Interviewer: The target is a PAS domain-containing protein from Ferrovibrio: MAFHVPVEIDSRDARAQFTRLAPEQAVANPDCRLAIDLWQAKRAGRAMPARADFDPVELKPILPRLILIEVIEDPPDFRYRLAGTMSRDLRGVEVTGHSVLELVPQQHGLRLWNDLCEMQRERSLQYVQISVIASSGEPMSYRVLRLPLGGDGETMDMVMVVQDYGNSLPLLRKYFDDARGGGR

The starting nanobody, numbered sequentially, is: QVQLVESGGGLVQPGGSLRLSCAASGFTFSEHFMTWVRQAPGKGPEWIATIFWNGRTSHDDSTKGRFTISRDNAKNTLYLQMTSLKPEDTALYYCAKPKFLMEIQNVDGLDYRGPGTQVTVSS

Structure prediction before any mutation:
């Protein structure tokens, strides 16, 4: 099923809803399963593995759907360090080098900011379903898996994101294109 | 050292307007996001709004449309324009700079804040 229902739509923003899922559900997606298995194997008893613990060859199968977000301490920010080709295909823009707060629609950036602050405290995986409603009224959803990384194994300095868009990419691309051009 | 000083509070009748200012020093103001918070007597702190270095804002729904956060980076000053004031807006209003990364509406991690300016809305 490419769309998971039910999703509760926030009455203050009928265009997007964000739902936390149990991270164990992510293993149904092969890319997410690979990322979780690597993450668990690499952390070796620490709260999280370092970015450097991952061999680029091991990540190659998921690279198009992979995003890295860097934690910046002063001034405080979460900034895209790497965004695979699927991110560009989805959003229609390159996000590398930009803050998560620059995302459009703005609510996606604000929610992501808060989720990453939570991850920084909890040091645990997140699996989130993002449900949106097209201007036509059609509901769509996608999922992202988020895994904390830290060079010292304890303090988050980067986030690995694996995108699970299923067969919805063209429709979701239109949603994001409309948000940049039509509703602003 | 970081210093934040609020001004512009006072006594105002219901329906009135006030513009609060927060003068900042001791850090590069233009690079930081800034927050307005209020605290009524006997109540916990309440987040009002945050403005980011790129000018984007996030605002609590209860005062959205009546209160407007803004900044002037050339003057190192944060503002809160308040209109249509109600008795329930009576509170100490203060600005804050987060010490570390925190959720936008979170008021528990605000280590750098001013002494506040009192707003009293009463007939």

Designer: All structures and binding effects here are computed, not measured.

Interviewer: The first round changes the binder's glutamate 31 to tryptophan. Is that an improvement?

Designer: No, it's a predicted step backward. Glu31, in CDR1, rests against Pro75 in a target loop. The variant has no reliable pose, so poor accommodation of the bulky ring is only a guess.

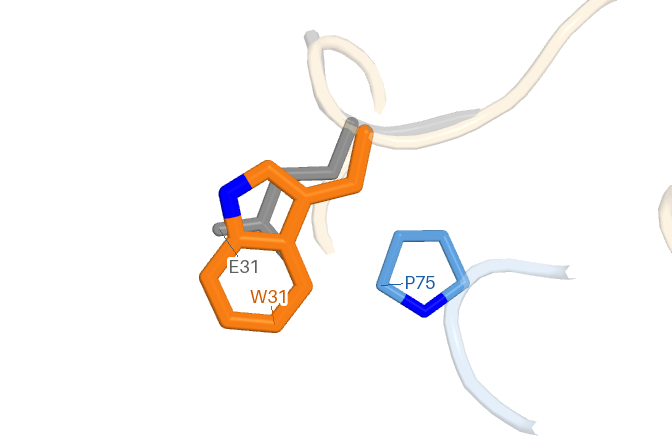
Glutamate 31 to tryptophan, overlaid on the earlier pose, with the old side chain gray, the new orange and target Pro75 blue. Dashes in these pictures mark polar contacts in a single prediction; the description keeps to bonds found in a majority of the models.

Interviewer: Could leucine 101 to asparagine with glutamate 103 to methionine, in CDR3, boost predicted binding?

Designer: No, binding is expected to fall. The binder's Leu101 nestles against target Pro76, Asp77, Phe78 and Trp113, while its Glu103 forms a salt bridge with target Arg121. No dependable pose emerges; losing either hydrophobic packing or the charge pair could matter.

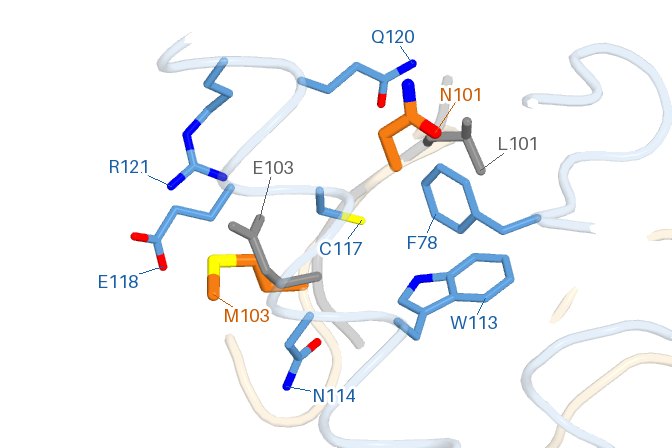
Leucine 101 to asparagine and glutamate 103 to methionine, with target Phe78, Trp113 and Arg121.

Interviewer: Does phenylalanine 52 to valine with tryptophan 53 to arginine compromise recognition?

Designer: Yes, modelled recognition suffers. Together these CDR2 aromatics cover the target's Leu101, Leu110 and Trp113. Their replacements probably suit that hydrophobic surface less well, though the variant's placement is uncertain.

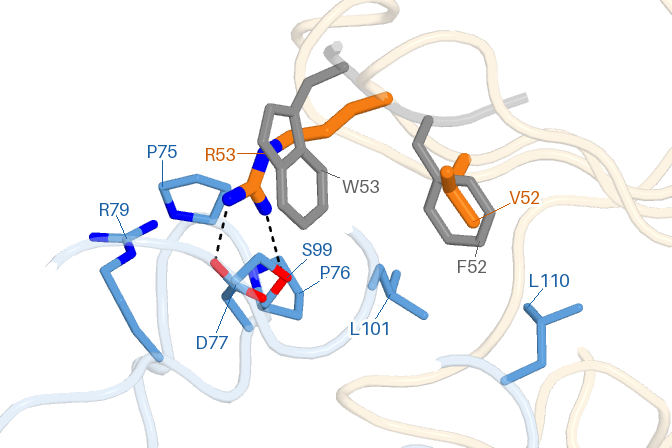
Phenylalanine 52 to valine and tryptophan 53 to arginine, with target Asp77, Leu101 and Leu110.

Interviewer: True or false: arginine 56 to isoleucine loosens predicted binding.

Designer: False; it's predicted to bind far more tightly, becoming the best design so far. In CDR2, Arg56 hydrogen-bonds to the backbone of target Leu101, Glu102 and Leu103. Isoleucine gives that up, keeps touching target Gln106 and reaches Leu110. The binder's Phe52 also gains target Trp113, although its Thr57 loses a hydrogen bond to Gln106. A compact hydrophobic group may suit this helical surface better than a charge that must shed water.

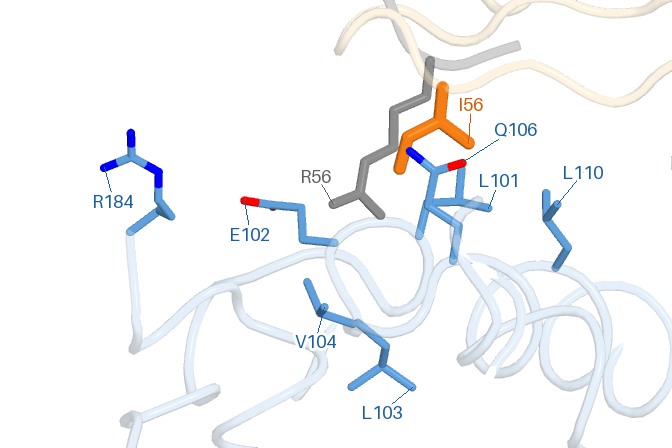
Arginine 56 to isoleucine, with target Leu101, Glu102, Gln106 and Leu110.

Interviewer: With Ile56 carried forward, does serine 58 to methionine plus leucine 101 to arginine lose predicted affinity?

Designer: Yes, the computed loss is large. The binder's Met58 touches target Leu110, as serine does. Its Arg101 gains a salt bridge to target Glu73 and a hydrogen bond to Gln120, but binder Phe52 and Ile56 both leave Leu110. The new polar bonds may not repay the lost packing.

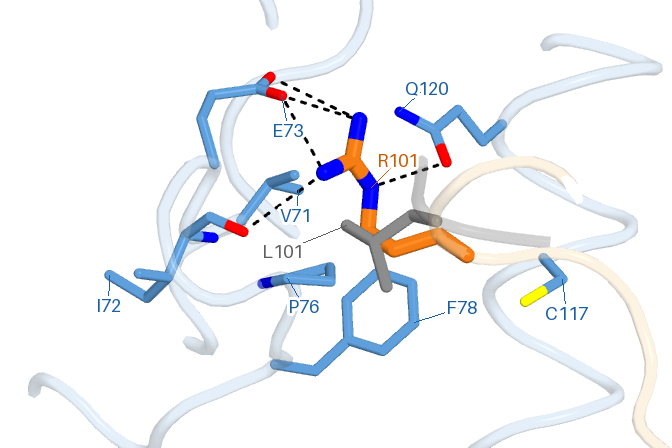
Leucine 101 to arginine, with target Glu73, Phe78 and Gln120.

Interviewer: Does leucine 101 to phenylalanine with isoleucine 104 to valine model as a stronger binder?

Designer: No, it's predicted to be weaker. Phenylalanine reaches target Val71 and Gln120 but loses Trp113. Valine keeps the backbone hydrogen bond to target Asn114 but falls short of Leu110 and Trp113. Either mutation could be responsible.

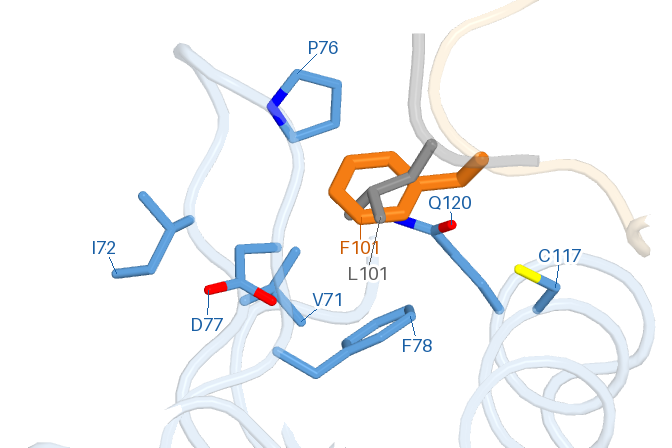
Leucine 101 to phenylalanine, with target Val71, Phe78 and Gln120.

Interviewer: Is phenylalanine 52 to valine with leucine 101 to glycine an improvement?

Designer: No, it's a big step backward in the predictions. Valine loses target Leu110 and Trp113, and glycine merely grazes target Cys117 and Gln120. The binder shifts, and its Met102 loses a backbone hydrogen bond to Trp113. Removing so much side chain plausibly unseats it.

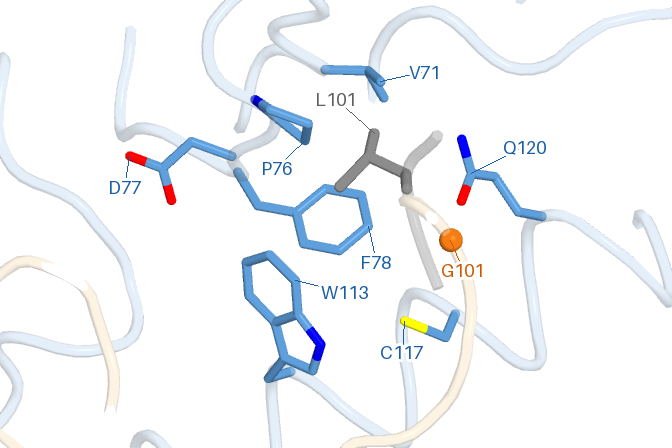
Leucine 101 to glycine, with target Trp113, Cys117 and Gln120.

Interviewer: Could phenylalanine 52 to isoleucine alone boost modelled binding?

Designer: No, it's expected to reduce binding. Isoleucine keeps the target's Leu101 but misses Leu110 and Trp113, and binder Ser58 and Ile104 also lose Leu110. Hydrophobicity without the ring's reach seems insufficient.

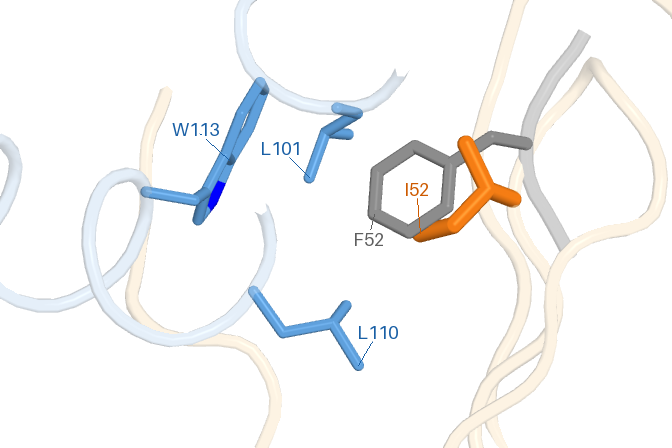
Phenylalanine 52 to isoleucine, with target Leu101, Leu110 and Trp113.

Interviewer: Does leucine 101 to proline with isoleucine 104 to arginine compromise recognition?

Designer: Yes, predicted recognition is severely compromised. Both original side chains press against target Trp113. Without a trustworthy pose, I can only suspect that a backbone constraint and a charge disrupt that packing.

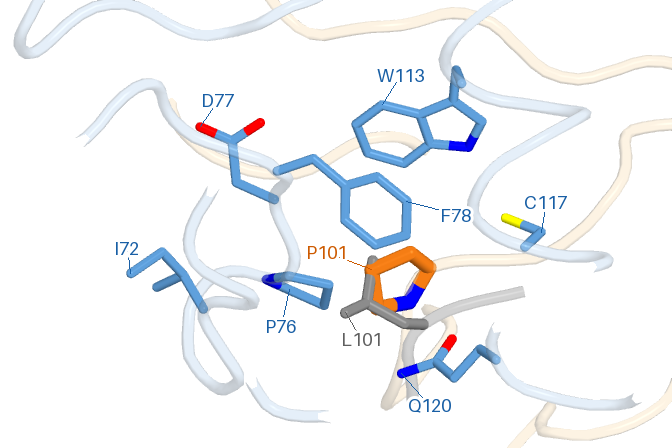
Leucine 101 to proline, with target Pro76, Phe78 and Trp113.

Interviewer: True or false: isoleucine 56 to tyrosine is predicted to bind less tightly than the best design so far.

Designer: True, computed binding weakens. Tyrosine keeps target Gln106 but trades Leu110 for the target's Leu101. Arginine also misses Leu110, suggesting that isoleucine's shape fits this spot better.

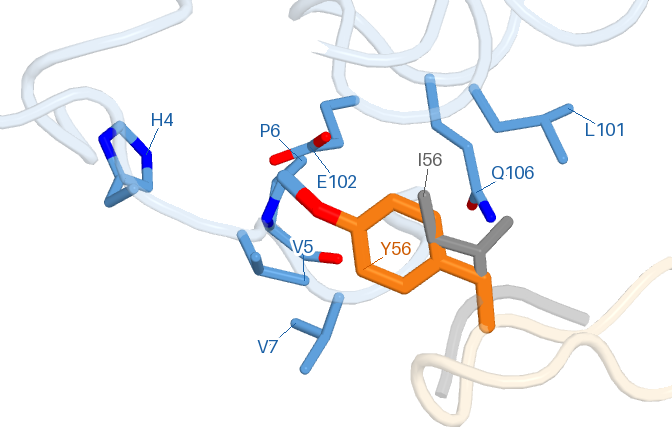
Isoleucine 56 to tyrosine, with target Leu101, Glu102 and Gln106.

Interviewer: Does glutamate 31 to lysine with phenylalanine 33 to methionine lose modelled affinity?

Designer: No, it gains predicted affinity, and both mutations carry forward. Lysine keeps target Pro75 and adds a salt bridge to Asp74, while methionine touches target Trp113 as phenylalanine does. Binder Glu103 also gains a hydrogen bond to the backbone of target Glu118. Charge matching is an appealing explanation, but this round doesn't separate the mutations.

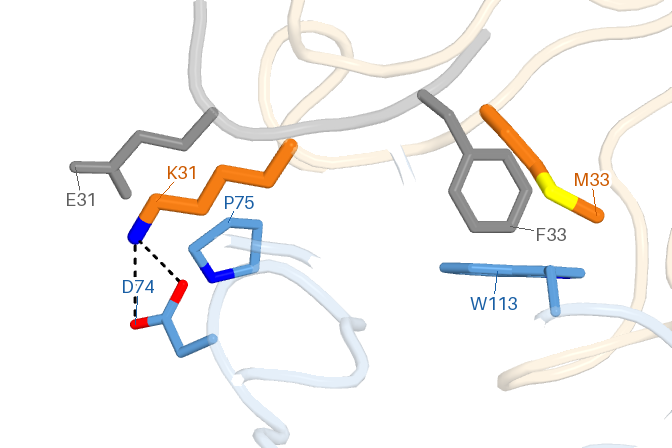
Glutamate 31 to lysine and phenylalanine 33 to methionine, with target Asp74, Pro75 and Trp113.

Interviewer: Does leucine 101 to proline with valine 107 to leucine give a stronger predicted binder?

Designer: No, it models as far weaker. The pose moves, and proline retains only target Gln120, abandoning Pro76, Asp77, Phe78 and Trp113. Binder position 107 makes no consistent contact either way, so proline is the likelier cause.

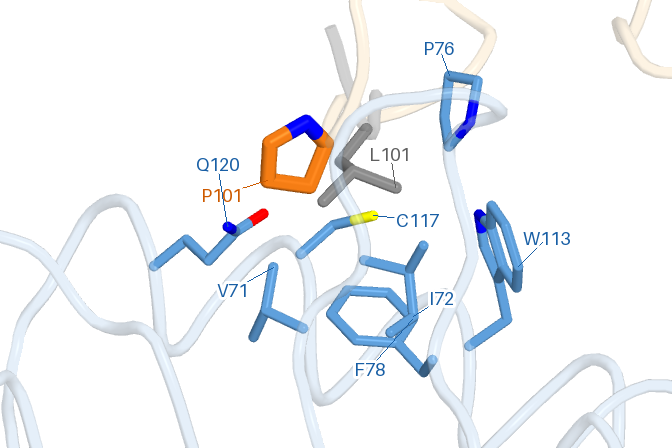
Leucine 101 to proline, with target Phe78, Trp113 and Gln120.

Interviewer: Is isoleucine 104 to arginine an improvement by itself?

Designer: No, it's a large predicted setback. The binder's Ile104 lies against Leu110, Trp113 and Asn114 on a target helix. The variant can't be placed reliably, but a long, charged side chain presumably fits that largely hydrophobic patch poorly.

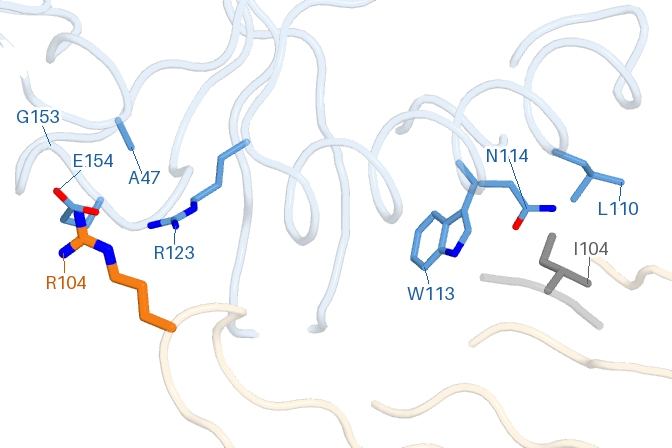
Isoleucine 104 to arginine, overlaid on the earlier pose, with target Leu110, Trp113 and Asn114.

Interviewer: Could phenylalanine 100 to alanine boost computed binding?

Designer: Yes, binding is expected to rise, making this the best design so far. The CDR3 ring touches target Glu73 and Pro76; alanine keeps only Pro76, and binder Met33 loses target Trp113. These contacts don't explain the gain.

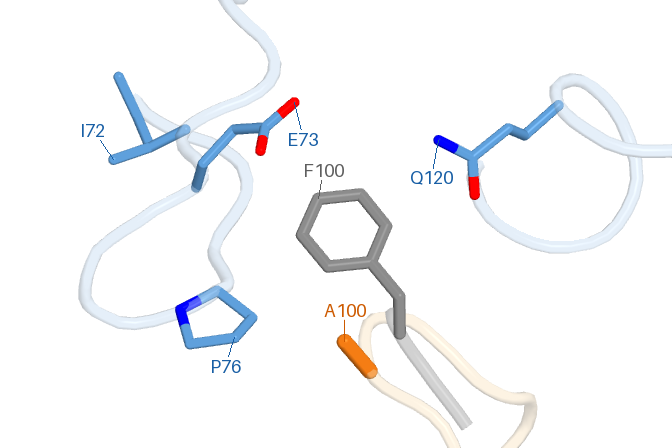
Phenylalanine 100 to alanine, with target Glu73 and Pro76.

Interviewer: With Ala100 kept, does leucine 101 to proline alone compromise recognition?

Designer: Yes, modelled recognition drops sharply. Proline touches target Pro76 and Trp113 but loses the strand residues Asp77 and Phe78, and binder Ala100 comes away from Pro76. Its short, rigid ring may both underfill the site and distort CDR3.

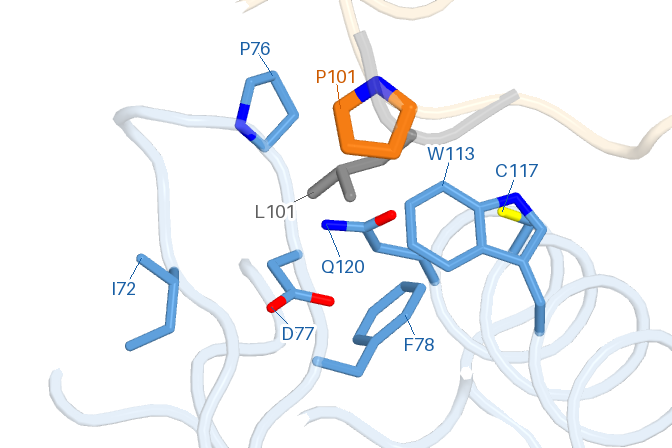
Leucine 101 to proline, with target Pro76, Asp77, Phe78 and Trp113.

Interviewer: True or false: leucine 101 to threonine weakens predicted binding.

Designer: True, it's computed to bind less tightly. Threonine keeps leucine's partners and adds a hydrogen bond to target Gln120, but binder Lys31 loses its salt bridge to target Asp74. A smaller, polar side chain may fill the site less well.

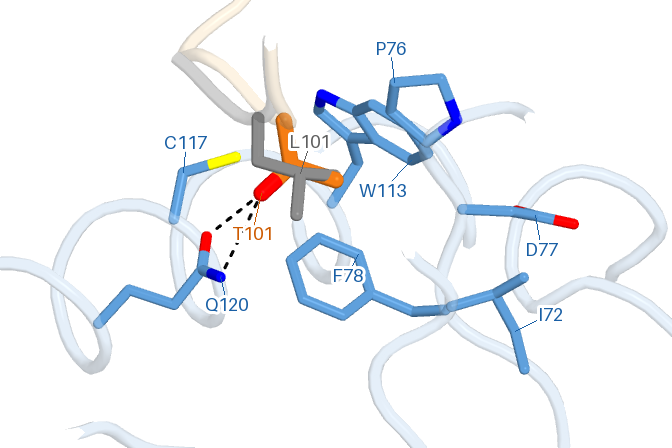
Leucine 101 to threonine, with target Phe78, Trp113 and Gln120.

Interviewer: Does leucine 101 to valine lose modelled affinity?

Designer: Yes, predicted affinity is lost. Valine keeps the same partners and adds target Cys117, yet the binder's Lys31 again loses its salt bridge, and its Trp53 leaves target Pro75. Valine and threonine both branch close to the backbone, which may seat the binder differently.

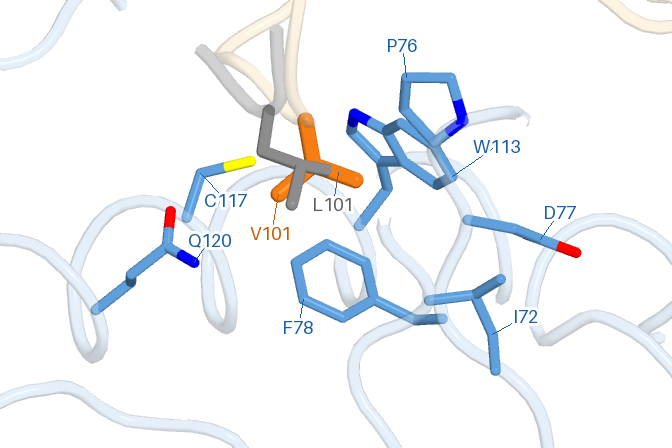
Leucine 101 to valine, with target Phe78, Trp113 and Cys117.

Interviewer: Which design ranks highest overall?

Designer: The one combining arginine 56 to isoleucine, glutamate 31 to lysine, phenylalanine 33 to methionine and phenylalanine 100 to alanine. It has a confidently modelled interface and is predicted to bind far better than the start.

Its sequence is: QVQLVESGGGLVQPGGSLRLSCAASGFTFSKHMMTWVRQAPGKGPEWIATIFWNGITSHDDSTKGRFTISRDNAKNTLYLQMTSLKPEDTALYYCAKPKALMEIQNVDGLDYRGPGTQVTVSS

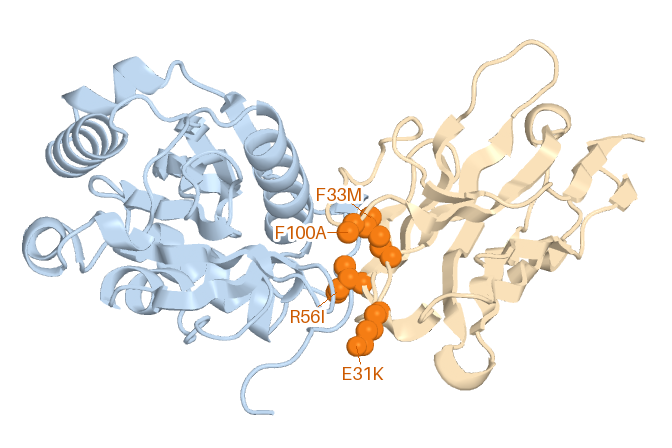
The final complex, with the target pale blue, the binder pale orange and side chains differing from the start as orange spheres.

Interviewer: What does this target want from a binder?

Designer: The predictions favor well-fitted hydrophobic side chains around target Phe78, Leu110 and Trp113. In CDR3, that means leucine at 101, which outranks every variant replacing it, and isoleucine at 104. In CDR2, they favor phenylalanine at 52 and isoleucine at 56, with tryptophan retained at 53, though never varied alone.

They also favor a small residue at binder position 100 and, alongside Met33, a lysine at 31 facing target Asp74. Polar links persist from binder Glu103 to target Arg121, from binder Gln105 to target Asn114, and from the CDR3 backbone to target Trp113 and Asn114.

On the binder, they disfavor proline at 101, arginine at 56 or 104, and shrinking 52 or 101, even where the replacement adds a hydrogen bond.